# Substitutions in an antibody Fv against a Bacteroidota helix-turn-helix protein

Target sequence: MTEENTFLYSIGRNIAKLRRKKGLSQLDVCAEIKMEKPNLSSIENGRQNVTSLTLLKIAKAIGVEVKEFFEI

Starting Fv: VH: EVQLVQSGAEVKKPGSSVKVSCKASGYTFSSYLISWVRQAPGQGLEWMGEILPLFGSTYYAQKFQGRVTITADESTSTAYMELSSLRSEDTAVYYCARREPKQGSLLDYWGQGTLVTVSS VL: NFMLTQPHSVSESPGKTVTISCTRSSGSIGNKPVQWYQQRPGSAPTTVIYRNSNRPSGVPDRFSGSIDSSSNSASLTISGLKTEDEADYYCQSLDTITDSIVFGGGTKLTVL

Folding the sequences together gives this model.
Amino acid sequence: MTEENTFLYSIGRNIAKLRRKKGLSQLDVCAEIKMEKPNLSSIENGRQNVTSLTLLKIAKAIGVEVKEFFEI
Amino acid sequence: EVQLVQSGAEVKKPGSSVKVSCKASGYTFSSYLISWVRQAPGQGLEWMGEILPLFGSTYYAQKFQGRVTITADESTSTAYMELSSLRSEDTAVYYCARREPKQGSLLDYWGQGTLVTVSS
Amino acid sequence: NFMLTQPHSVSESPGKTVTISCTRSSGSIGNKPVQWYQQRPGSAPTTVIYRNSNRPSGVPDRFSGSIDSSSNSASLTISGLKTEDEADYYCQSLDTITDSIVFGGGTKLTVL
């Protein structure tokens, strides 16, 4: 697995972990940021390199700071 | 004022399908989820699935996967739940309910319910 | 993938206090938001508590909700019971593994 793929997977898994900790479904976040569910699923599985502004939208929808997506 | 108004009661034979409508008003239809919940006589509430109308994104409870189809028509602000291959155990009141995305999976407004009776 | 277990029925006299429990079978209830619905006969459910302890506008302050992490449960407490509180009560949470809504089995409250 490449360093880039490992990084994207780590970010995606942190997003999913934080979303679940807040008690939110993927559709909850999709409704808030107006995103299709397969797209969020892809992000959470590390299959997309998304913009920092997309990460900001997700963080606001979950109710966390963007920096938390990058912690370990 | 948020309202969810459902179609009328139905009597169905085993093996047939039923399609219940849920017309929403008083809010931006495409931006909130609609859940479907049923309640058999004398029994508790059972979640069936939900839709985000904006993209038609759905999710179904495992028990109903393959038998339930949930759709939405943004032009009429109406959600639909279709349950196929009906059995007597499917006799229940079927509710639609609006799901508030930021309120911890809260079902904040409910339709009046639609009784579906499946009898041979 | 979990269940929410409620007592089948509870009863208490007008003016007294009742507590209805909602126990999560697996995984920590922790800070997982729990909702409580009231359902009167022949009517759709209505919200009395959301996100563990918040009351919607119009719900009397004698309704309160709490979480007990040590018993892995949520509780609905109704003080100053009135006969109009006689109803079925359901707890509800989201299973974030399956993204499915889970209801408790329901509790019939009788006000004697």

The target is a helix-turn-helix protein from Bacteroidota, and the site covers helices and loops mainly between R19 and P38. Antibody residues are marked HC (heavy chain) or LC (light chain), while unmarked residues belong to the target. Numbering is sequential along each chain.

At the start, the heavy chain lies against L27, C30, A31 and the K34–E36 loop, and forms salt bridges with D28 and E32. LC CDR3 meets the stretch from R19 to Q26. All structures and binding effects here are computed and would need experimental confirmation. Each step modifies the template, the best design so far, and is compared with it.

## Step 1: HC F55V + HC S57D

Upon HC F55V + HC S57D, the complex is predicted to form about as readily, so the template stays. The phenylalanine lies against K34, M35 and E36, whereas valine only grazes that loop. Aspartate adds packing with L27, E36 and K37 and a hydrogen bond to the K37 backbone. The loss and gain may cancel.

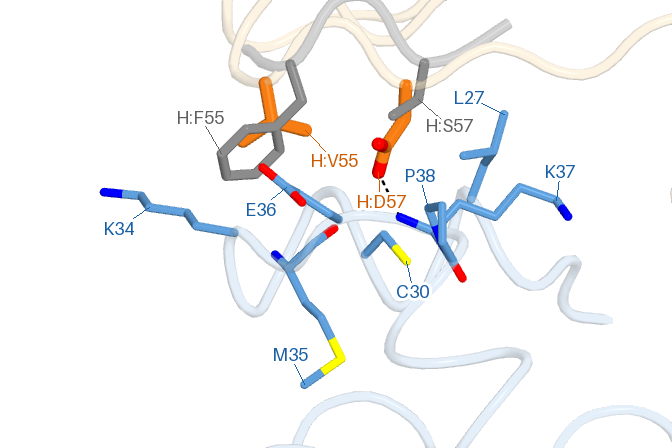
HC F55V + HC S57D, with old side chains gray, new ones orange and target residues, including L27 and K34–P38, blue. The close-ups each come from a single predicted structure, whose polar contacts are dashed; the text counts only contacts that most of the models share.

## Step 2: HC T58F

HC T58F is predicted to make a far better binder, which becomes the template. Threonine only brushes L27, and phenylalanine only brushes L27 and K37, so direct contact explains little. However, HC S57 gains a hydrogen bond to the K37 backbone, and HC K102 gains contacts with L24 and D28. The ring may act indirectly, by adjusting how the loops sit.

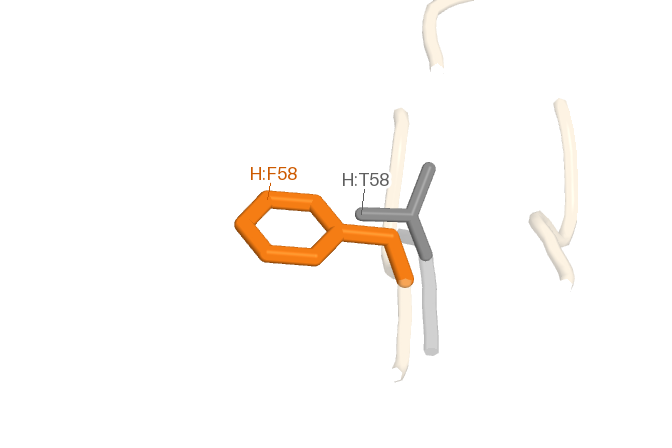
HC T58F, with no target residue near enough to draw.

## Step 3: LC L94F

Modeling suggests that with LC L94F the binder retains about the same affinity, and leucine stays. Leucine touches L24 and S25, while the ring keeps only S25. LC K32 gains contact with G23, but LC D99 loses its hydrogen bond to Q26.

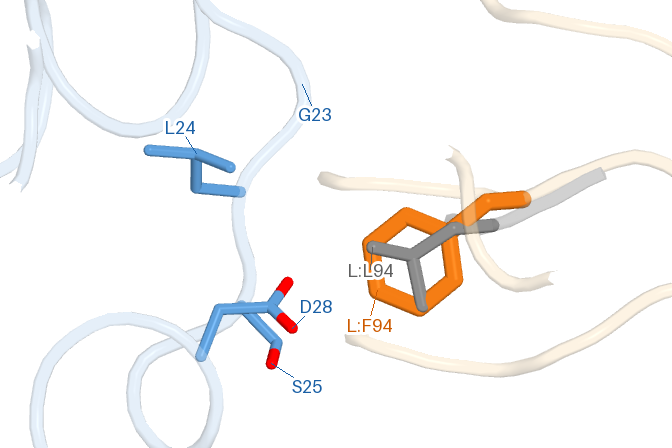
LC L94F beside G23, L24, S25 and D28.

## Step 4: HC K102M

HC K102M strengthens predicted binding and is carried forward. Methionine gives up the lysine's salt bridge with E32 and hydrogen bond to the A61 backbone. It keeps the backbone hydrogen bond to D28 and packs against D28 as well as L24 and E32. A flexible nonpolar chain may suit this patch because it packs without the cost of stripping water from a charge.

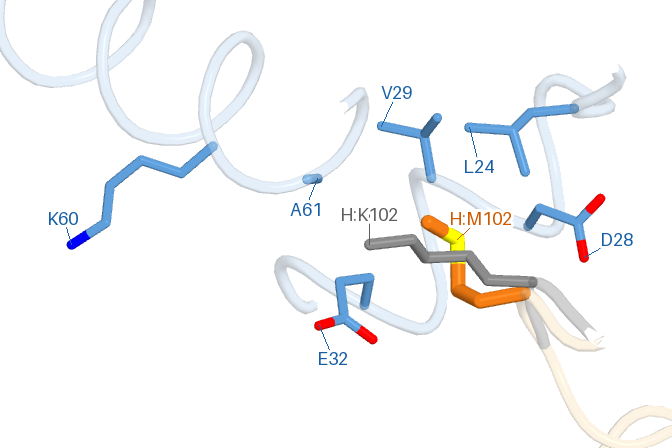
HC K102M among L24, D28, E32 and A61.

## Step 5: HC S30N

With HC S30N, computed binding is essentially unaffected, and the template stands. Neither side chain makes lasting contact with the target from this CDR1 position.

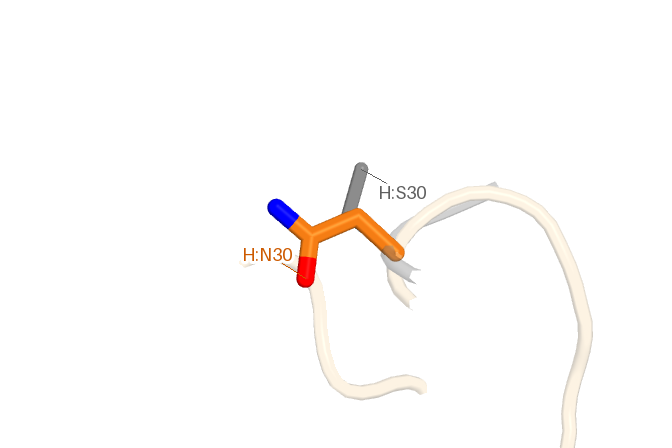
HC S30N, with no target residue in drawing range.

## Step 6: LC T96Y

The LC T96Y variant looks like a far worse binder in the model and is dropped. Tyrosine keeps the backbone hydrogen bond to R20 and the packing with R20 and G23, but loses L24. Neighboring LC I97 also loses R20. The ring is plausibly too bulky for this spot.

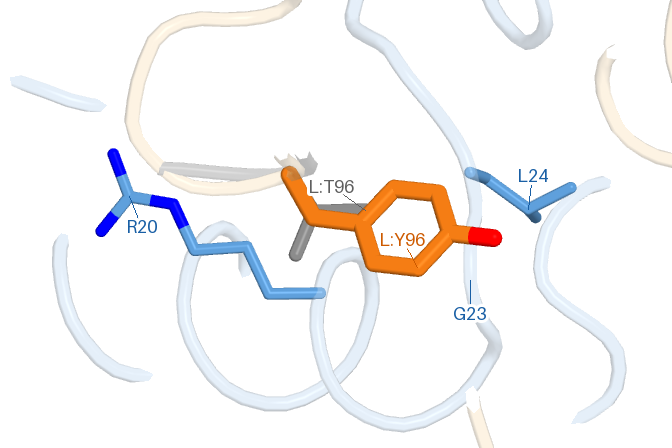
LC T96Y beside R20, G23 and L24.

## Step 7: HC E100V + LC I101L

Upon HC E100V + LC I101L, the complex is expected to form more readily, and both substitutions enter the template. Neither original residue holds a steady target contact. Afterward, valine just grazes D28 and leucine remains out of contact. Removing a negative charge near acidic D28 may help, but neither substitution is tested alone.

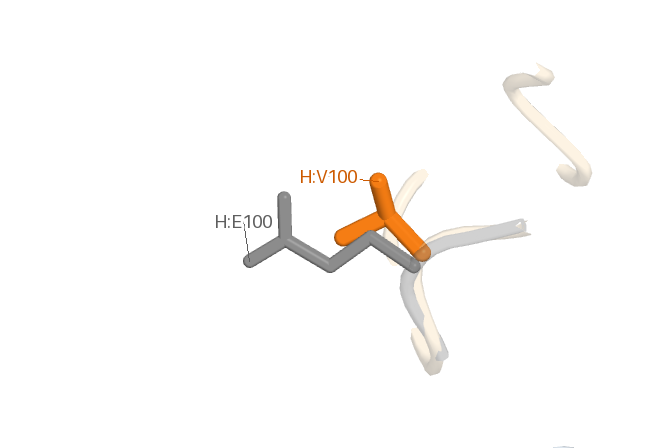
HC E100V, with no target residue close enough to show.

## Step 8: HC L33W + HC L54G + LC N31H

HC L33W + HC L54G + LC N31H is predicted to leave a far poorer binder and is discarded. In the template, HC L33 rests on L27, HC L54 rests on K34, and LC N31 hydrogen-bonds to the K21 backbone. The variant cannot be placed reliably on the target. Crowding by tryptophan, lost packing at glycine or a disrupted hydrogen bond could each contribute.

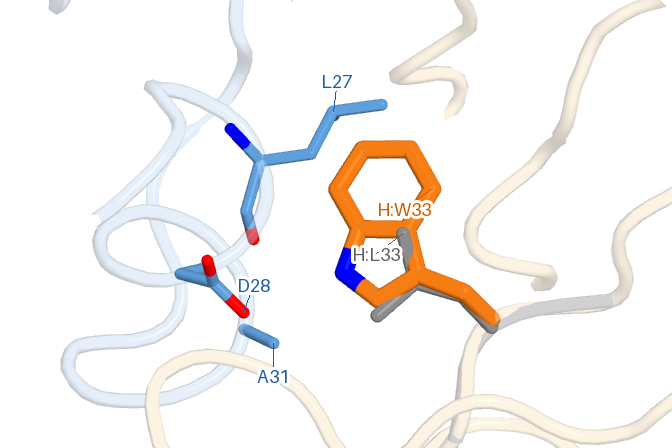
HC L33W overlaid on the template's pose, near L27, D28 and A31.

## Step 9: HC S30N + LC K32N

Modeling suggests that HC S30N + LC K32N roughly preserves affinity, and the template is unchanged. HC N30 has no steady target contact, and LC N32 trades a glancing touch of R20 for one of G23.

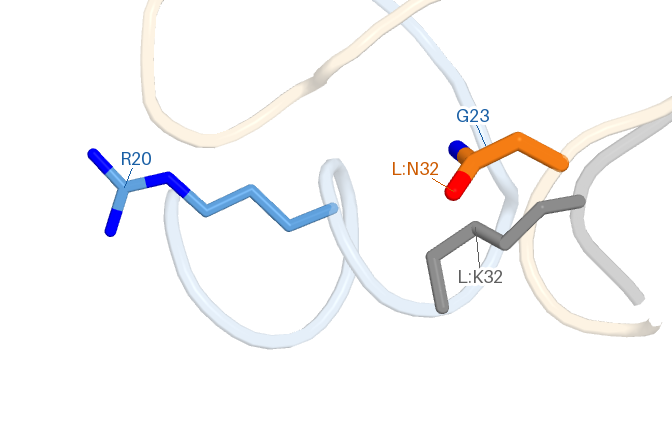
LC K32N near R20 and G23.

## Step 10: HC S30N

HC S30N alone leaves predicted binding much as it is, so serine remains. HC M102 picks up contact with A61, but the substituted position still does not engage the target.

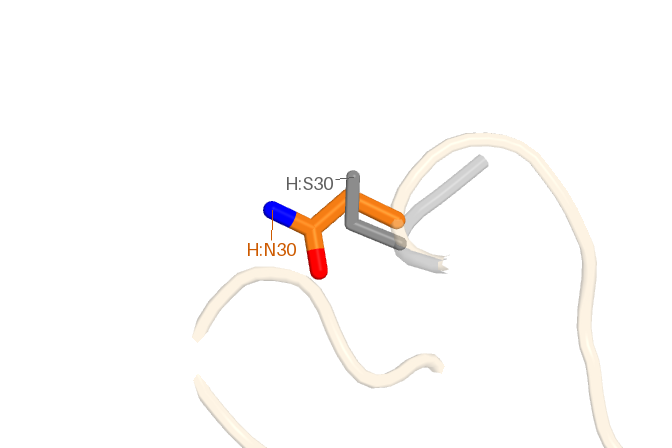
HC S30N, with no target residue near enough to appear.

## Step 11: LC K32N

With LC K32N alone, modeled binding is about the same, and the template holds. The faint contact again shifts from R20 to G23. LC T96 gains packing with L24 while LC I97 loses R20, apparently an even exchange.

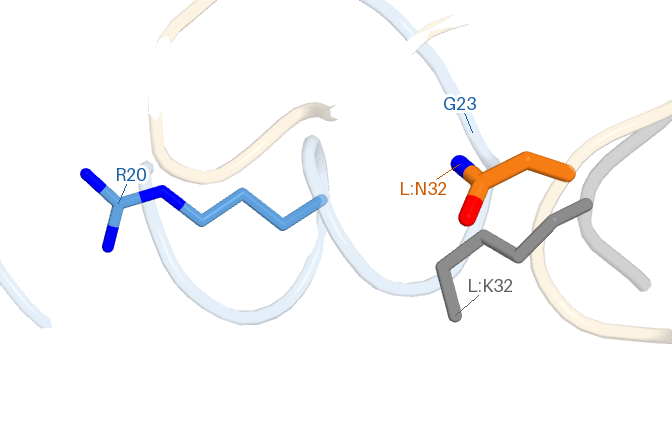
LC K32N with R20 and G23 alongside.

## Step 12: HC R99F + LC N31E

The HC R99F + LC N31E variant looks like a far worse binder by computation and is set aside. No dependable pose emerges. Phenylalanine cannot reproduce the arginine's salt bridge with D28 or hydrogen bond to S25. Glutamate replaces an asparagine that bonds to the K21 backbone. Either change could be responsible, and LC N31 is also replaced in step 8.

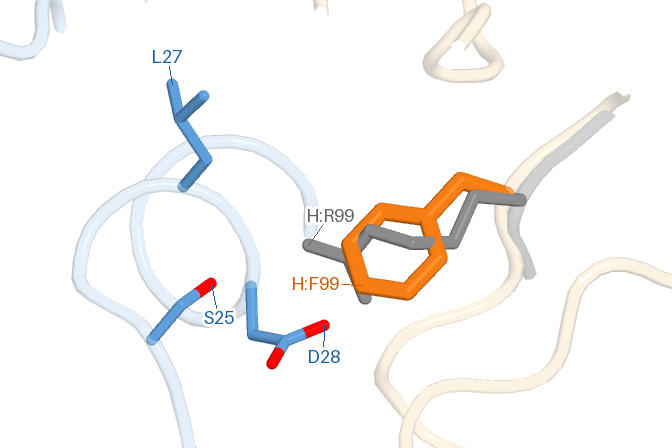
HC R99F overlaid on the template's pose, near S25, L27 and D28.

## Step 13: HC F55N + HC S105G + LC K32N

Upon HC F55N + HC S105G + LC K32N, the complex is predicted to form more readily, and all three are kept. HC N55 exchanges broad aromatic packing on the K34–E36 loop for a hydrogen bond to the M35 backbone, while still touching E36. HC S57 gains packing with K37. HC position 105 has no steady contact before or after, and LC N32 merely brushes G23.

An amide is a good partner for exposed loop backbone, and LC K32N alone changes little. HC F55N is therefore a plausible contributor, although glycine could also help by reshaping HC CDR3.

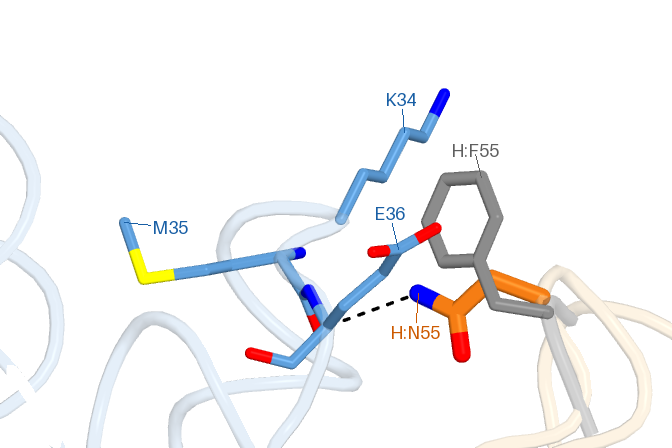
HC F55N beside K34, M35 and E36.

## Step 14: LC T96Y

On this template, LC T96Y is predicted to give a poorer binder, and threonine stays. Tyrosine again loses L24, and now also the backbone hydrogen bond to R20. The repeated penalty suggests limited room for a ring.

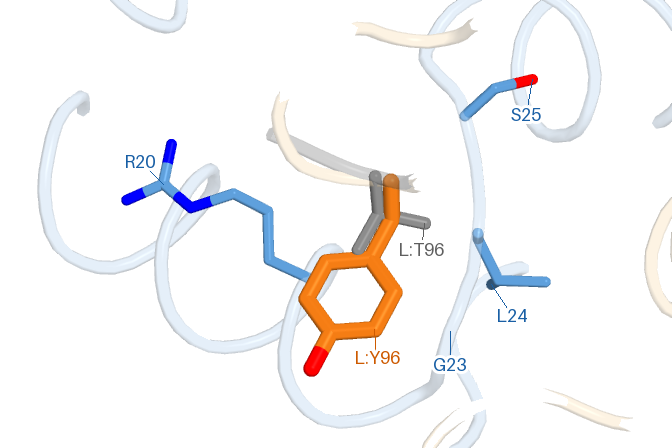
LC T96Y near R20 and G23–S25.

## Step 15: LC D99E

Modeling suggests that affinity is about the same with LC D99E, which is not adopted. Glutamate preserves the R19 salt bridge, the S25 packing and the hydrogen bond to the Q26 backbone, so either acid seems to serve. It adds packing with Q26, while LC T96 loses its bond to R20.

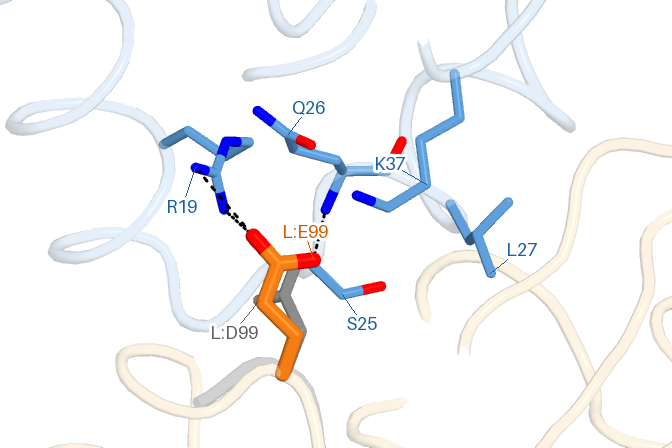
LC D99E near R19, S25 and Q26.

## Step 16: HC Y59A + LC T96I

HC Y59A + LC T96I leaves expected binding about level, and the template is retained. Alanine gives up the tyrosine's packing with K37 and only skims L27. Isoleucine loses the R20 hydrogen bond but still covers R20, G23 and L24. Although the effects are not separated, compact shape appears to matter more than that bond at LC position 96.

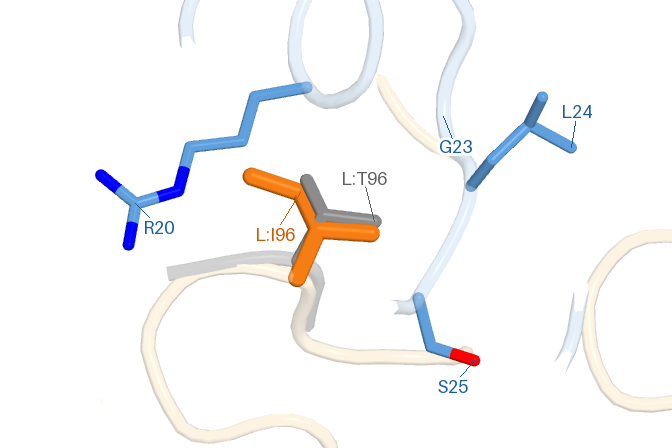
LC T96I near R20, G23, L24 and S25.

## Step 17: HC S57K

With HC S57K, predicted binding suffers, and serine is kept. Serine packs against K37 and bonds to its backbone, whereas lysine only grazes L27 and N39. Nearby residues gain some contacts, but HC E50 loses L27 and HC Y59 loses K37. A long, positive side chain probably fits poorly beside K37, consistent with aspartate being tolerated in the step 1 pair.

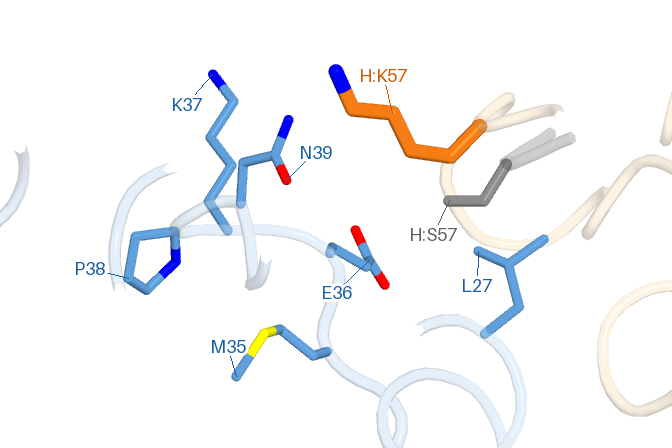
HC S57K near L27, E36, K37 and N39.

## The resulting design and what the target favors

The best design is the step 13 template, predicted to bind far better than the start. It carries HC F55N + HC T58F + HC E100V + HC K102M + HC S105G + LC K32N + LC I101L.

Final Fv: VH: EVQLVQSGAEVKKPGSSVKVSCKASGYTFSSYLISWVRQAPGQGLEWMGEILPLNGSFYYAQKFQGRVTITADESTSTAYMELSSLRSEDTAVYYCARRVPMQGGLLDYWGQGTLVTVSS VL: NFMLTQPHSVSESPGKTVTISCTRSSGSIGNNPVQWYQQRPGSAPTTVIYRNSNRPSGVPDRFSGSIDSSSNSASLTISGLKTEDEADYYCQSLDTITDSLVFGGGTKLTVL

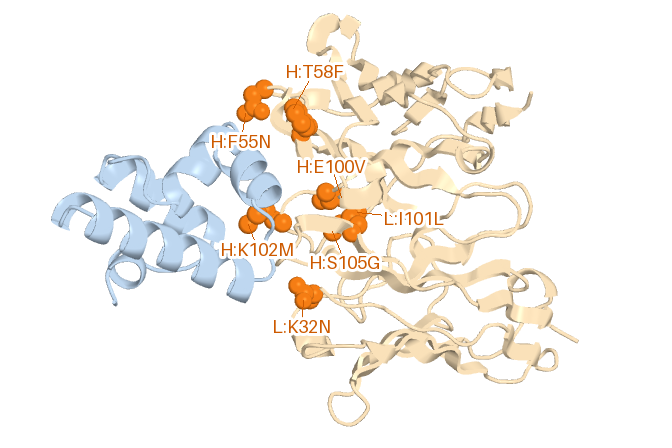
The final complex, with the target pale blue, the binder pale orange and side chains that differ from the start as orange spheres.

The predictions favor nonpolar packing by HC L33, HC L52 and HC P101 over L27, C30 and A31, with HC L54 against K34. Complementary charges flank this patch: HC R99 pairs with D28, and an acid at LC position 99 pairs with R19.

The clearest single gains come from phenylalanine at HC position 58, probably acting indirectly, and methionine at HC position 102. Small polar residues, HC N55 and HC S57, bond to the backbone at M35 and K37, while LC position 96 suits a compact, branched side chain. HC N55, HC V100 and HC G105 are supported only in combination with other substitutions.

The predictions disfavor tyrosine at LC position 96 and lysine at HC position 57. They also argue against the combined replacements involving HC L33, HC L54, HC R99 and LC N31, whose individual costs remain unresolved.